Designing a small binder for a bacterial copper chaperone

This site asks a binder to solve two chemical problems at once. An oily patch of proline and aromatic rings needs nonpolar cover, while nearby lysines and the exposed backbone of a strand need polar partners to replace the water they lose. The target is a bacterial copper chaperone, and the binder is a helical minibinder of 75 residues. All structures and binding effects here are model predictions, so experiments might show something different.

Target sequence: MTFKPVHINRPFGRWIGLVLAATALASLAAPPAARSGPASGASRQAVVAVNGMSCPFCAYGVKKHLSALPGVKSVQVEMAKGEAIVEFAPETEVTDEQIQRAVRAAGFTPGKIEWK

Starting binder: SAGDRAYVLMVIMFIDFVRRNEPMSEAMRREYRRARRRLREIADQPGAREEAMRLNQEFFNAQTRDERARAAAAQ

In silico complex, binder last:
């Protein structure tokens, strides 16, 4: 997880490791999503709110469209809550927009998406 | 109520649709028959809508597990 030479014991070349030091920028770009993002090796779940999914046939259609997304291992639909719980294989790269598009393709309005 | 009975009938129609349109293992076909029988039994009882919602959710979950199991066996 870490790279142990986190810090060069001493700045050499005087931190022209400033390359690194474009850090302020790099730190904005580099870490955030990578740090707290889904851990590799762990399944990722998205809990997707779906408006109007109250009937069994509607839930079936939502499940079918979500299951067609890349890397989906399963889709469970909680009909009473109007939510779809999508489990992705590790390292799957699916965006909120792709999920939303799948829900709209099923004929429903996507709501909030929570990643777990 | 008439609305509750209509909902139960809709769930029956839905699980019949899934049986016709999705592969099912023998274990899942038993789940389908069990669910269908129970839905018919409760259709005119108090609380039928809530029980049908629960049975439908259980059926949906069972079908998902069956799909995963069949996919794993096909590898």
């Amino acid at each position: 997880m870490t790279f142990k030479p986190v810090h060069i014991n001493r700045p050499f070349g005087r931190w022209i490791g400033l390359v690194l030091a474009a850090t302020a920028l790099a730190s904005l770009a580099a870490p955030p999503a990578a740090r707290s993002g889904p851990a590799s090796g762990a399944s990722r779940q998205a809990v997707v709110a779906v408006n109007g999914m109250s009937c069994p046939f509607c839930a079936y259609g939502v499940k079918k469209h979500l299951s067609a997304l890349p890397g989906v291992k399963s889709v469970q639909v909680e009909m009473a809550k109007g939510e779809a719980i999508v489990e992705f294989a590790p390292e799957t790269e699916v965006t909120d927009e792709q999920i939303q598009r799948a829900v709209r393709a099923a004929g429903f309005t996507p709501g909030k998406i929570e990643w777990k | 109520s008439a609305g509750d009975r209509a909902y139960v009938l809709m769930v029956i129609m839905f699980i019949d649709f899934v049986r016709r349109n999705e592969p099912m293992s023998e274990a899942m076909r038993r789940e389908y028959r069990r669910a269908r029988r129970r839905l018919r039994e409760i259709a005119d009882q108090p609380g039928a809508r809530e029980e049908a919602m629960r049975l439908n959710q259980e059926f949906f979950n069972a079908q998902t597990r069956d799909e995963r199991a069949r996919a794993a066996a096909a590898q």

At the start, binder helix 1 lies against target Cys55, Pro56, Phe57 and Tyr60, while helix 3 runs past target Lys63 and along the strand containing Val77. Every edit is in the binder. Each trial is compared with the working design, the best one so far.

Trial 1. What does Val11Leu do in helix 1? Prediction: The variant is predicted to bind better. Val11 only grazes target Pro56, whereas the longer leucine packs against its ring, and binder Phe60 gains contact with it too. Fuller cover of this nonpolar ring probably helps in this setting. Leu11 enters the working design.

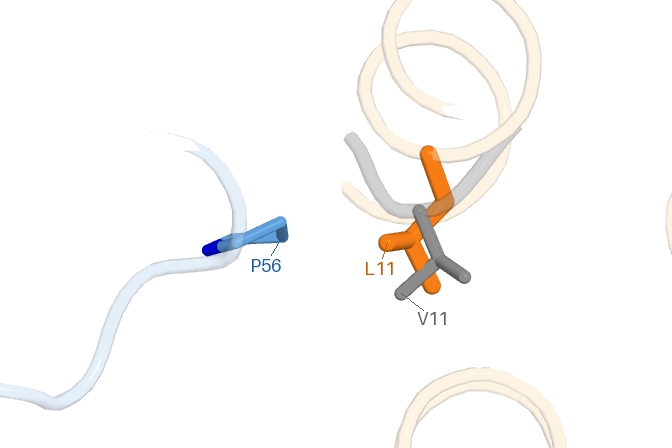
Val11Leu beside target Pro56, with the old side chain gray, the new one orange and target residues blue. Each close-up shows one of several predicted models, with close polar atoms joined by dashes; the text goes by what most predictions agree on, which may be fewer bonds.

Trial 2. How do Phe60Met and Gln63Trp fare together in helix 3? Prediction: The pair is predicted to be advantageous. Binder Phe60 rests on target Pro56, Ala59, Tyr60 and Met79, while methionine just brushes target Ala59 and Lys63. Binder Gln63 hardly reaches target Lys63, but tryptophan packs on both that lysine and target Tyr60. Its broad ring may outweigh the lost packing, though the edits are not tested separately. Both are carried forward.

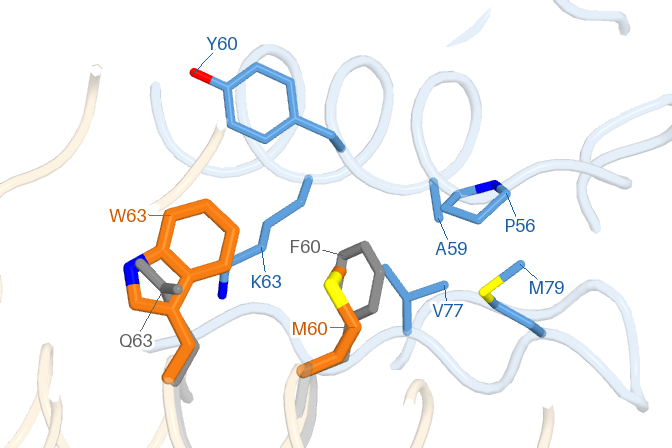
Phe60Met and Gln63Trp among target Pro56, Ala59, Tyr60, Lys63, Val77 and Met79.

Trial 3. What follows from Glu22Asp, in the loop after helix 1, with Glu67Lys in helix 3? Prediction: Binding is much less likely, by the model, which cannot place the variant reliably. In the working design, Glu22 hydrogen-bonds to target Tyr60 and forms a salt bridge with target Lys64, while Glu67 pairs with target Lys63. Aspartate shortens the first acid, and lysine reverses the second charge. Repulsion is plausible, but the new contacts are unknown. Neither edit is kept.

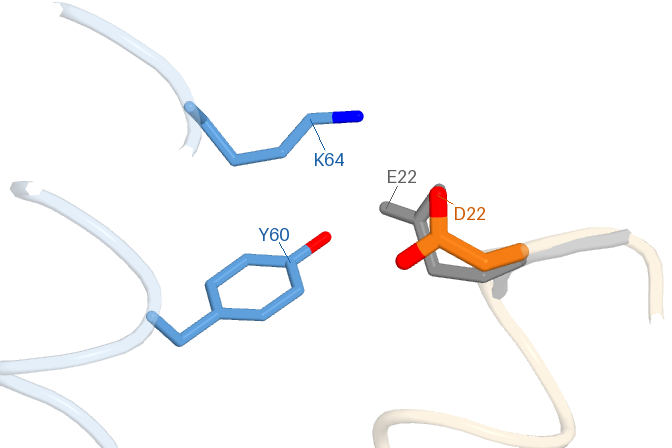
Glu22Asp laid onto the earlier design's pose, near target Tyr60 and Lys64.

Trial 4. How does helix 3 respond to Met60Val and Glu67Thr? Prediction: The variant is predicted to bind far worse, and its position on the target is uncertain. Binder Met60 makes only light contact with target Ala59 and Lys63, but threonine cannot replace Glu67's salt bridge to that lysine. Both new residues also branch close to the backbone, which tends to disfavor a helix. The working design stands.

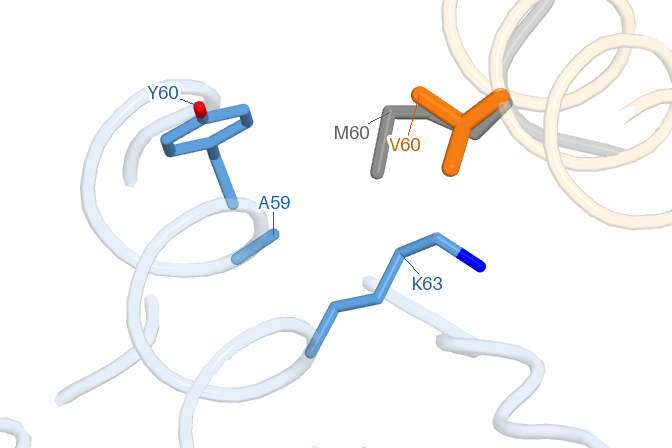
Met60Val laid onto the earlier design's pose, near target Ala59, Tyr60 and Lys63.

Trial 5. What is the effect of Arg68Tyr, late in helix 3? Prediction: This edit is predicted to be damaging. Arg68 packs on and hydrogen-bonds to target Ser74 and forms a salt bridge with target Glu87. Tyrosine gives these up and leans on target Lys73 instead. With only one residue changed, the result suggests that this polar corner suits a long, positive side chain better than a neutral ring. Arg68 stays.

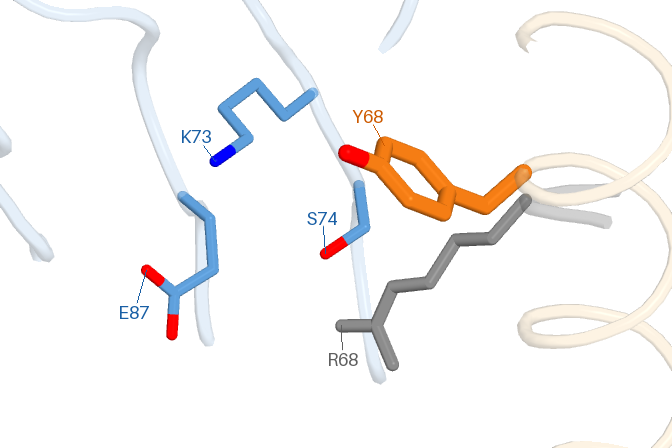
Arg68Tyr with target Lys73, Ser74 and Glu87.

Trial 6. What happens with Gln57Arg and Thr64Phe, both in helix 3? Prediction: The model rates binding as much less likely and finds no dependable pose. Binder Gln57 hydrogen-bonds to the backbone of target Val77 and Met79, and Thr64 to target Lys63 and the backbone of target Val75. Arginine lacks glutamine's side-chain acceptor, and phenylalanine is bulky and cannot make these bonds, so either could upset the fit along the strand. Both are dropped.

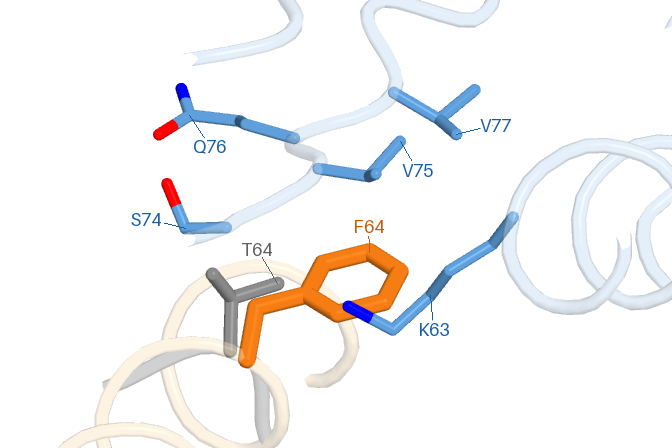
Thr64Phe laid onto the earlier design's pose, by target Lys63, Ser74, Val75, Gln76 and Val77.

Trial 7. How does Phe17Trp in helix 1 combine with Asn61Gln in helix 3? Prediction: The pair is predicted to be very damaging. Phe17 packs on target Phe57 and Tyr60, but tryptophan keeps only the tyrosine. Binder position 61 remains at the fringe, near target Gln76, and binder Gln57 gains a hydrogen bond to target Glu78. The larger ring may fit the aromatic patch poorly, though its share of the loss is unknown. Neither is adopted.

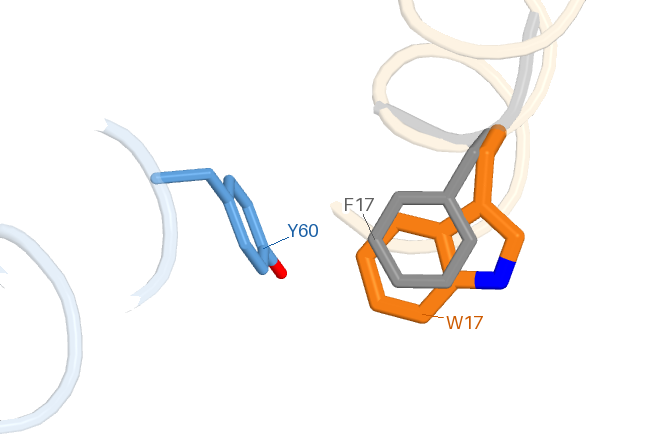
Phe17Trp near target Tyr60, with the old binder laid onto the new pose.

Trial 8. What comes of Phe14Ile in helix 1 with Asn56Leu in helix 3? Prediction: The variant is predicted to bind worse. Phe14 spans target Pro56, Phe57 and Tyr60, while isoleucine misses the tyrosine. Leucine turns binder Asn56's faint contact with target Pro56 and Met79 into packing, and binder Tyr7, Met53 and Gln57 add packing nearby. These gains apparently do not offset the cost of the pair, so the working design is unchanged.

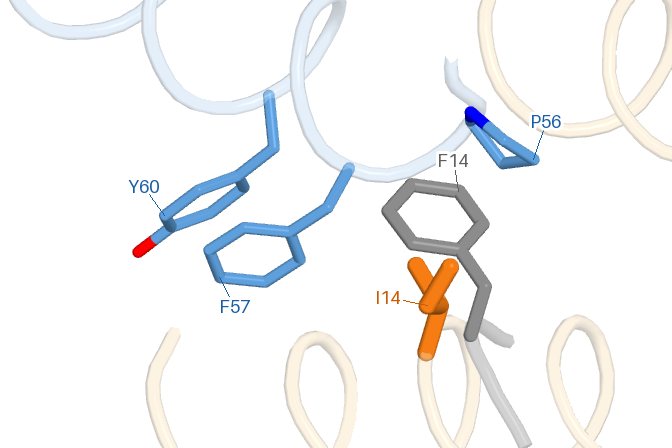
Phe14Ile against target Pro56, Phe57 and Tyr60.

Trial 9. Where do Asn21His, in helix 1, and Thr64Asp lead? Prediction: Binding becomes much less likely, by the model. Neither residue at binder position 21 holds a lasting target contact. Asp64 keeps threonine's bond to the backbone of target Val75 and makes a salt bridge with target Lys63, but binder Arg68 loses its bridge to target Glu87. One ion pair replaces another, which does not readily explain so large a drop. Both edits are discarded.

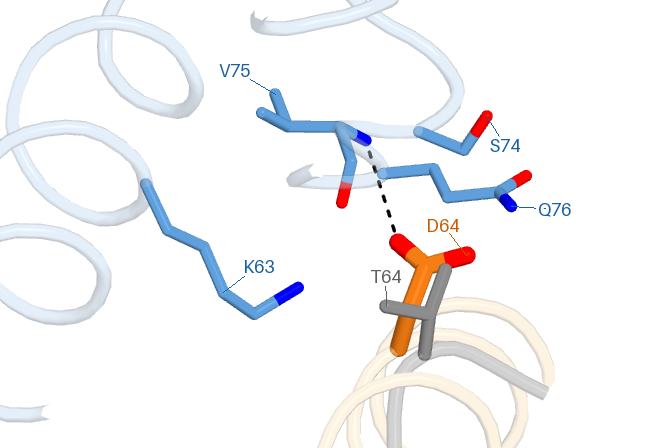
Thr64Asp with target Lys63, Ser74, Val75 and Gln76.

Trial 10. What do Val18Ala in helix 1 and Asn61Ser in helix 3 do? Prediction: Together they are predicted to bind far worse. Val18 packs on target Tyr60, and alanine no longer reaches it. Binder Asn61 skims target Gln76 and Val77, and serine skims only Gln76. Uncovering part of the tyrosine is the more visible cost, although serine is also a weak helix former. The working design keeps both original residues.

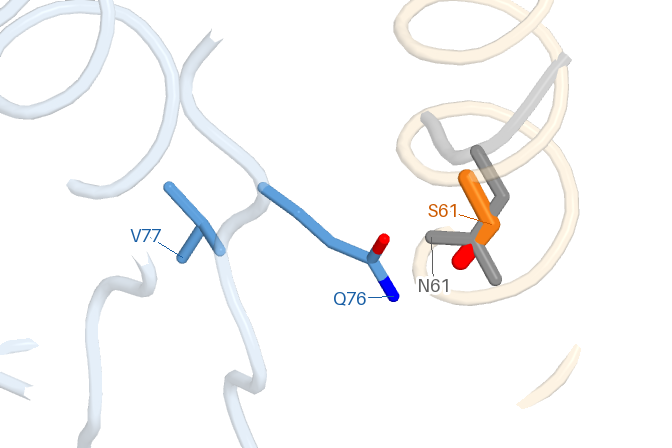
Asn61Ser near target Gln76 and Val77.

Trial 11. How do Leu11Val and Ile15Val fare in helix 1? Prediction: The variant is more likely to bind, by the model. Restoring valine at position 11 loosens its contact with target Pro56, while binder Asn56 now packs there. Neither Ile15 nor Val15 steadily touches the target. The contacts do not clearly explain the gain, but leucine's advantage in trial 1 may depend on its surroundings. Both edits join the working design.

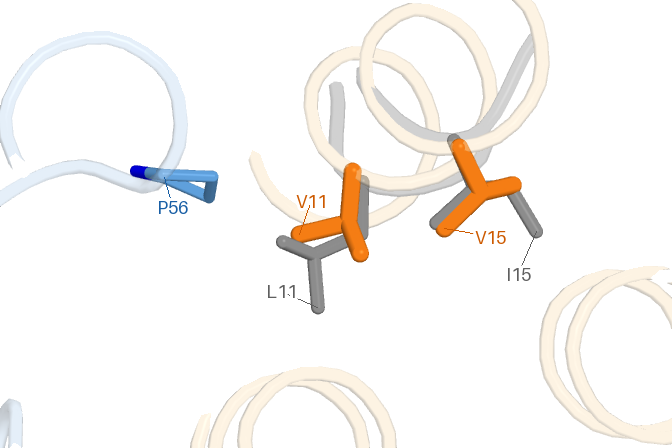
Leu11Val and Ile15Val, shown with target Pro56.

Trial 12. What results from Glu22Tyr with Glu67Gly? Prediction: The combination is predicted to be highly damaging. Tyr22 preserves the packing and hydrogen bond to target Tyr60 but loses the salt bridge to target Lys64, and glycine loses the one to target Lys63. Binder Val18 also leaves target Tyr60, while binder Tyr7 reaches target Pro56. Stripping both lysines of their partners probably hurts, and glycine may loosen the helix. Neither edit is retained.

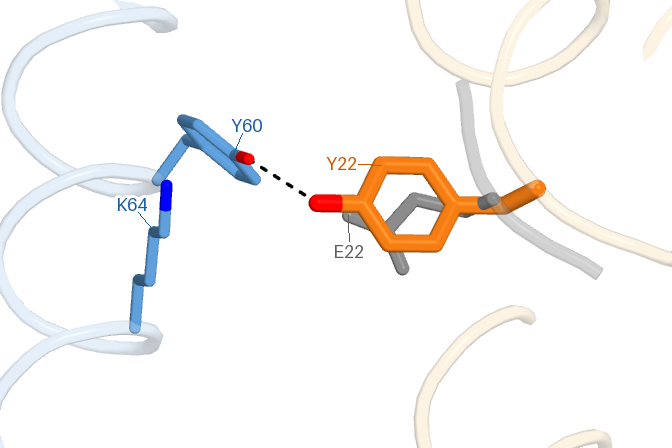
Glu22Tyr beside target Tyr60 and Lys64.

Trial 13. How does helix 1 take Phe14Tyr and Val18Met? Prediction: The variant is predicted to bind much worse. Tyr14 still covers target Pro56, Phe57 and Tyr60, and Met18 still meets that tyrosine. In helix 3, binder Asn56 and Gln57 gain packing on target Met79, while Met60 and Arg68 lose theirs on target Ala59 and Ser74, respectively. The added bulk may shift the binder, but the contacts leave the size of the loss unexplained. Both are set aside.

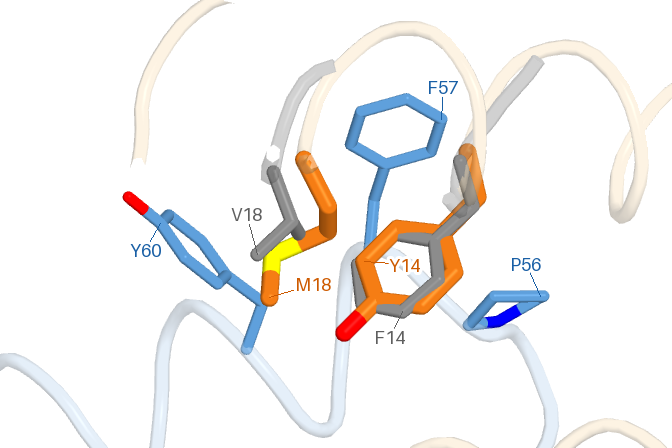
Phe14Tyr and Val18Met with target Pro56, Phe57 and Tyr60.

Trial 14. What is the outcome of Trp63Phe with Thr64Asn in helix 3? Prediction: Binding is less likely, by the model. The smaller ring keeps target Lys63 but loses target Tyr60. Asparagine preserves threonine's hydrogen bonds without its packing on target Gln76. Binder Met60 also slips off target Ala59, and Arg68 loses its hydrogen bond to target Ser74. A looser fit along the helix is a reasonable reading. Trp63 and Thr64 remain.

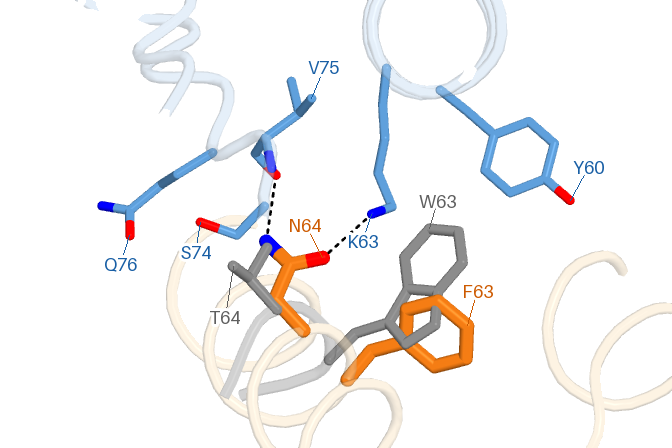
Thr64Asn and Trp63Phe among target Tyr60, Lys63, Ser74, Val75 and Gln76.

Trial 15. What happens when Phe14Gln accompanies Phe17Tyr? Prediction: The pair is predicted to bind far worse. Gln14 still touches target Phe57 and Tyr60, but trades packing on target Pro56 for a hydrogen bond to its backbone. Tyr17 keeps phenylalanine's partners. Binder Tyr7 and Val11 close in on the proline as binder Asn56 leaves it. An amide is probably a poor substitute for a ring on this oily surface. The edits are dropped.

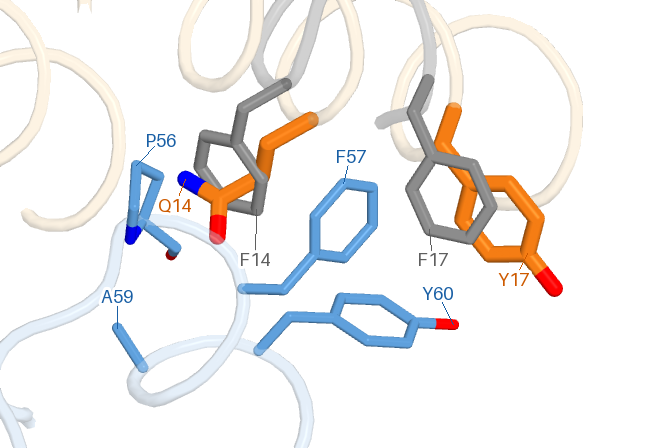
Phe14Gln and Phe17Tyr with target Pro56, Phe57, Ala59 and Tyr60.

Trial 16. How do Gln57Glu and Glu67Arg affect helix 3? Prediction: They are predicted to be severely damaging, with no trustworthy placement of the binder. Glutamate matches glutamine's shape but cannot donate a hydrogen bond, which may break the link to the backbone of target Val77 and Met79. Arginine puts a positive charge where Glu67 pairs with target Lys63. Either could be responsible, and neither is kept.

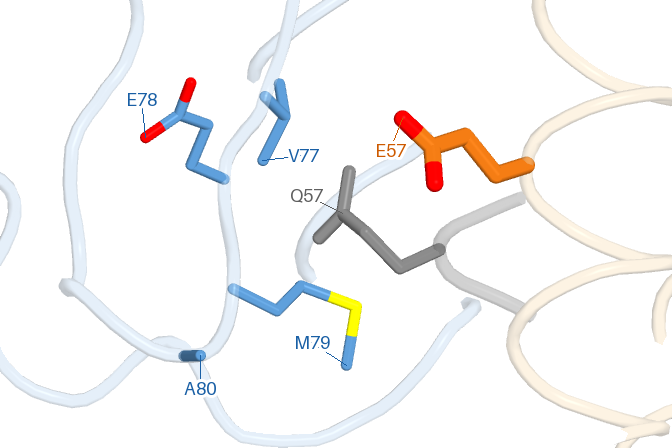
Gln57Glu laid onto the earlier design's pose, by target Val77, Glu78, Met79 and Ala80.

Trial 17. What about Phe14Asn with Phe17Tyr? Prediction: This variant is predicted to bind worse. Asn14 packs on target Pro56 and Phe57 but loses target Tyr60. Tyr17 keeps both aromatic partners, and binder Tyr7 and Val11 gain packing on the proline. Only position 14 differs from trial 15, so asparagine costs less than glutamine here, even without the tyrosine contact or backbone bond. The working design is unchanged.

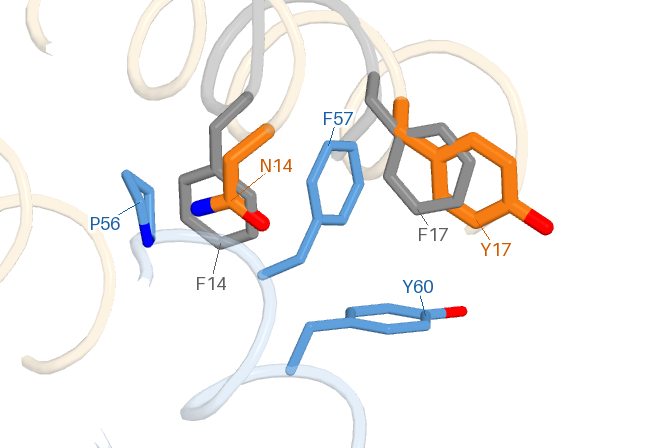
Phe14Asn and Phe17Tyr against target Pro56, Phe57 and Tyr60.

Trial 18. How does Phe14Gln fare alongside Glu22Asp? Prediction: By the model, binding is far less likely. Asp22 retains glutamate's contacts with target Tyr60 and Lys64. Gln14 hydrogen-bonds to the backbone of target Pro56 and Tyr60 but stops packing on the proline, as does binder Asn56. Binder Tyr7, Val11 and Met13 add packing on the oily patch. Suspicion falls on the lost ring, though a shorter acid could also carry a cost. Neither edit is adopted.

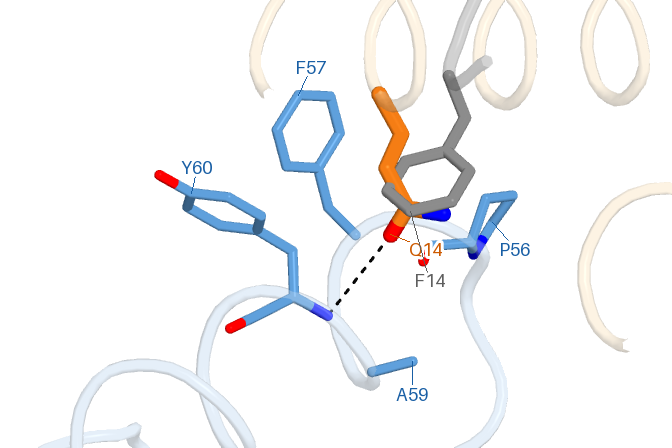
Phe14Gln with target Pro56, Phe57, Ala59 and Tyr60.

Trial 19. What do Phe14Val and Gln57His do together? Prediction: The variant is predicted to bind much worse. Valine keeps target Pro56 and Phe57 but falls short of target Tyr60. Histidine bonds to the backbone of target Val77 and packs on target Glu78, losing glutamine's bond to target Met79. Binder Asn61 gains packing on target Gln76, while Met60 leaves target Ala59. Both the aromatic patch and the strand appear less well held, and the working design stands.

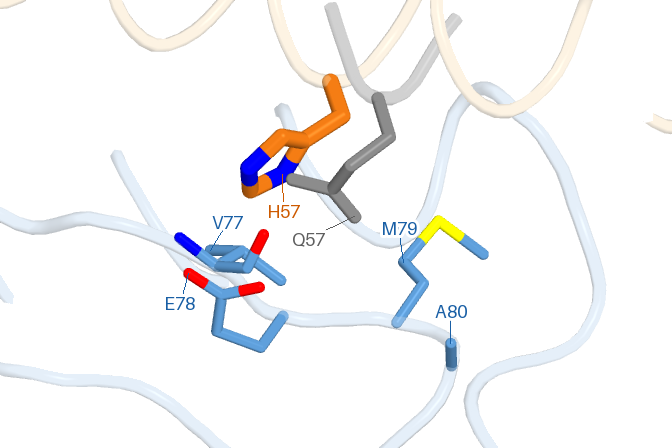
Gln57His beside target Val77, Glu78, Met79 and Ala80.

The best design overall comes from trial 11 and differs from the start by Ile15Val, Phe60Met and Gln63Trp. It is predicted to bind far better than the starting binder, and its interface is modelled with confidence.

Final binder: SAGDRAYVLMVIMFVDFVRRNEPMSEAMRREYRRARRRLREIADQPGAREEAMRLNQEFMNAWTRDERARAAAAQ

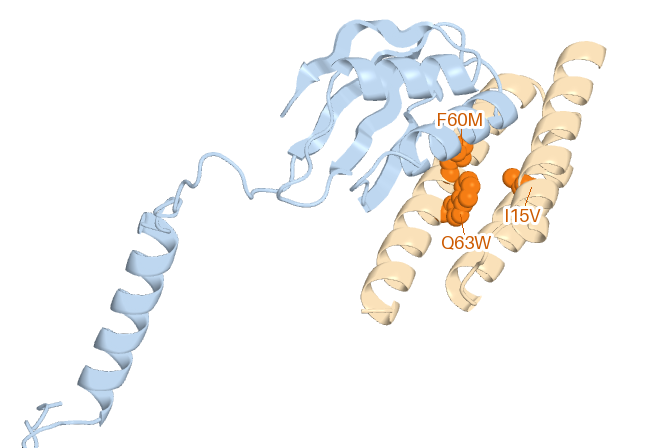
The whole final complex, with the target pale blue, the binder pale orange and side chains that differ from the start as orange spheres.

What does this target want from a binder? The predictions favor close nonpolar cover over target Pro56, Phe57 and Tyr60, supplied by binder Met10, Phe14, Phe17 and Val18. Binder Trp63, introduced with Met60, adds a broad ring against target Tyr60 and Lys63. Around this core, the model prefers acids at binder positions 22 and 67, facing target Lys64 and Lys63. Along the strand it favors Gln57, whose amide both donates and accepts hydrogen bonds, the small polar Thr64, and a positive Arg68 reaching target Ser74 and Glu87.

The predictions argue against replacing the binder's Phe14 or Phe17, shrinking Val18 or Trp63, removing or reversing the charge at position 67, and disturbing the bonds to the strand's backbone. Most of this evidence comes from paired edits, so only the preference for arginine over tyrosine at position 68 rests, among these, on a lone substitution. Overall, the predictions favor keeping the aromatic cover, backbone bonds and salt bridges together over gaining extra contacts at their expense.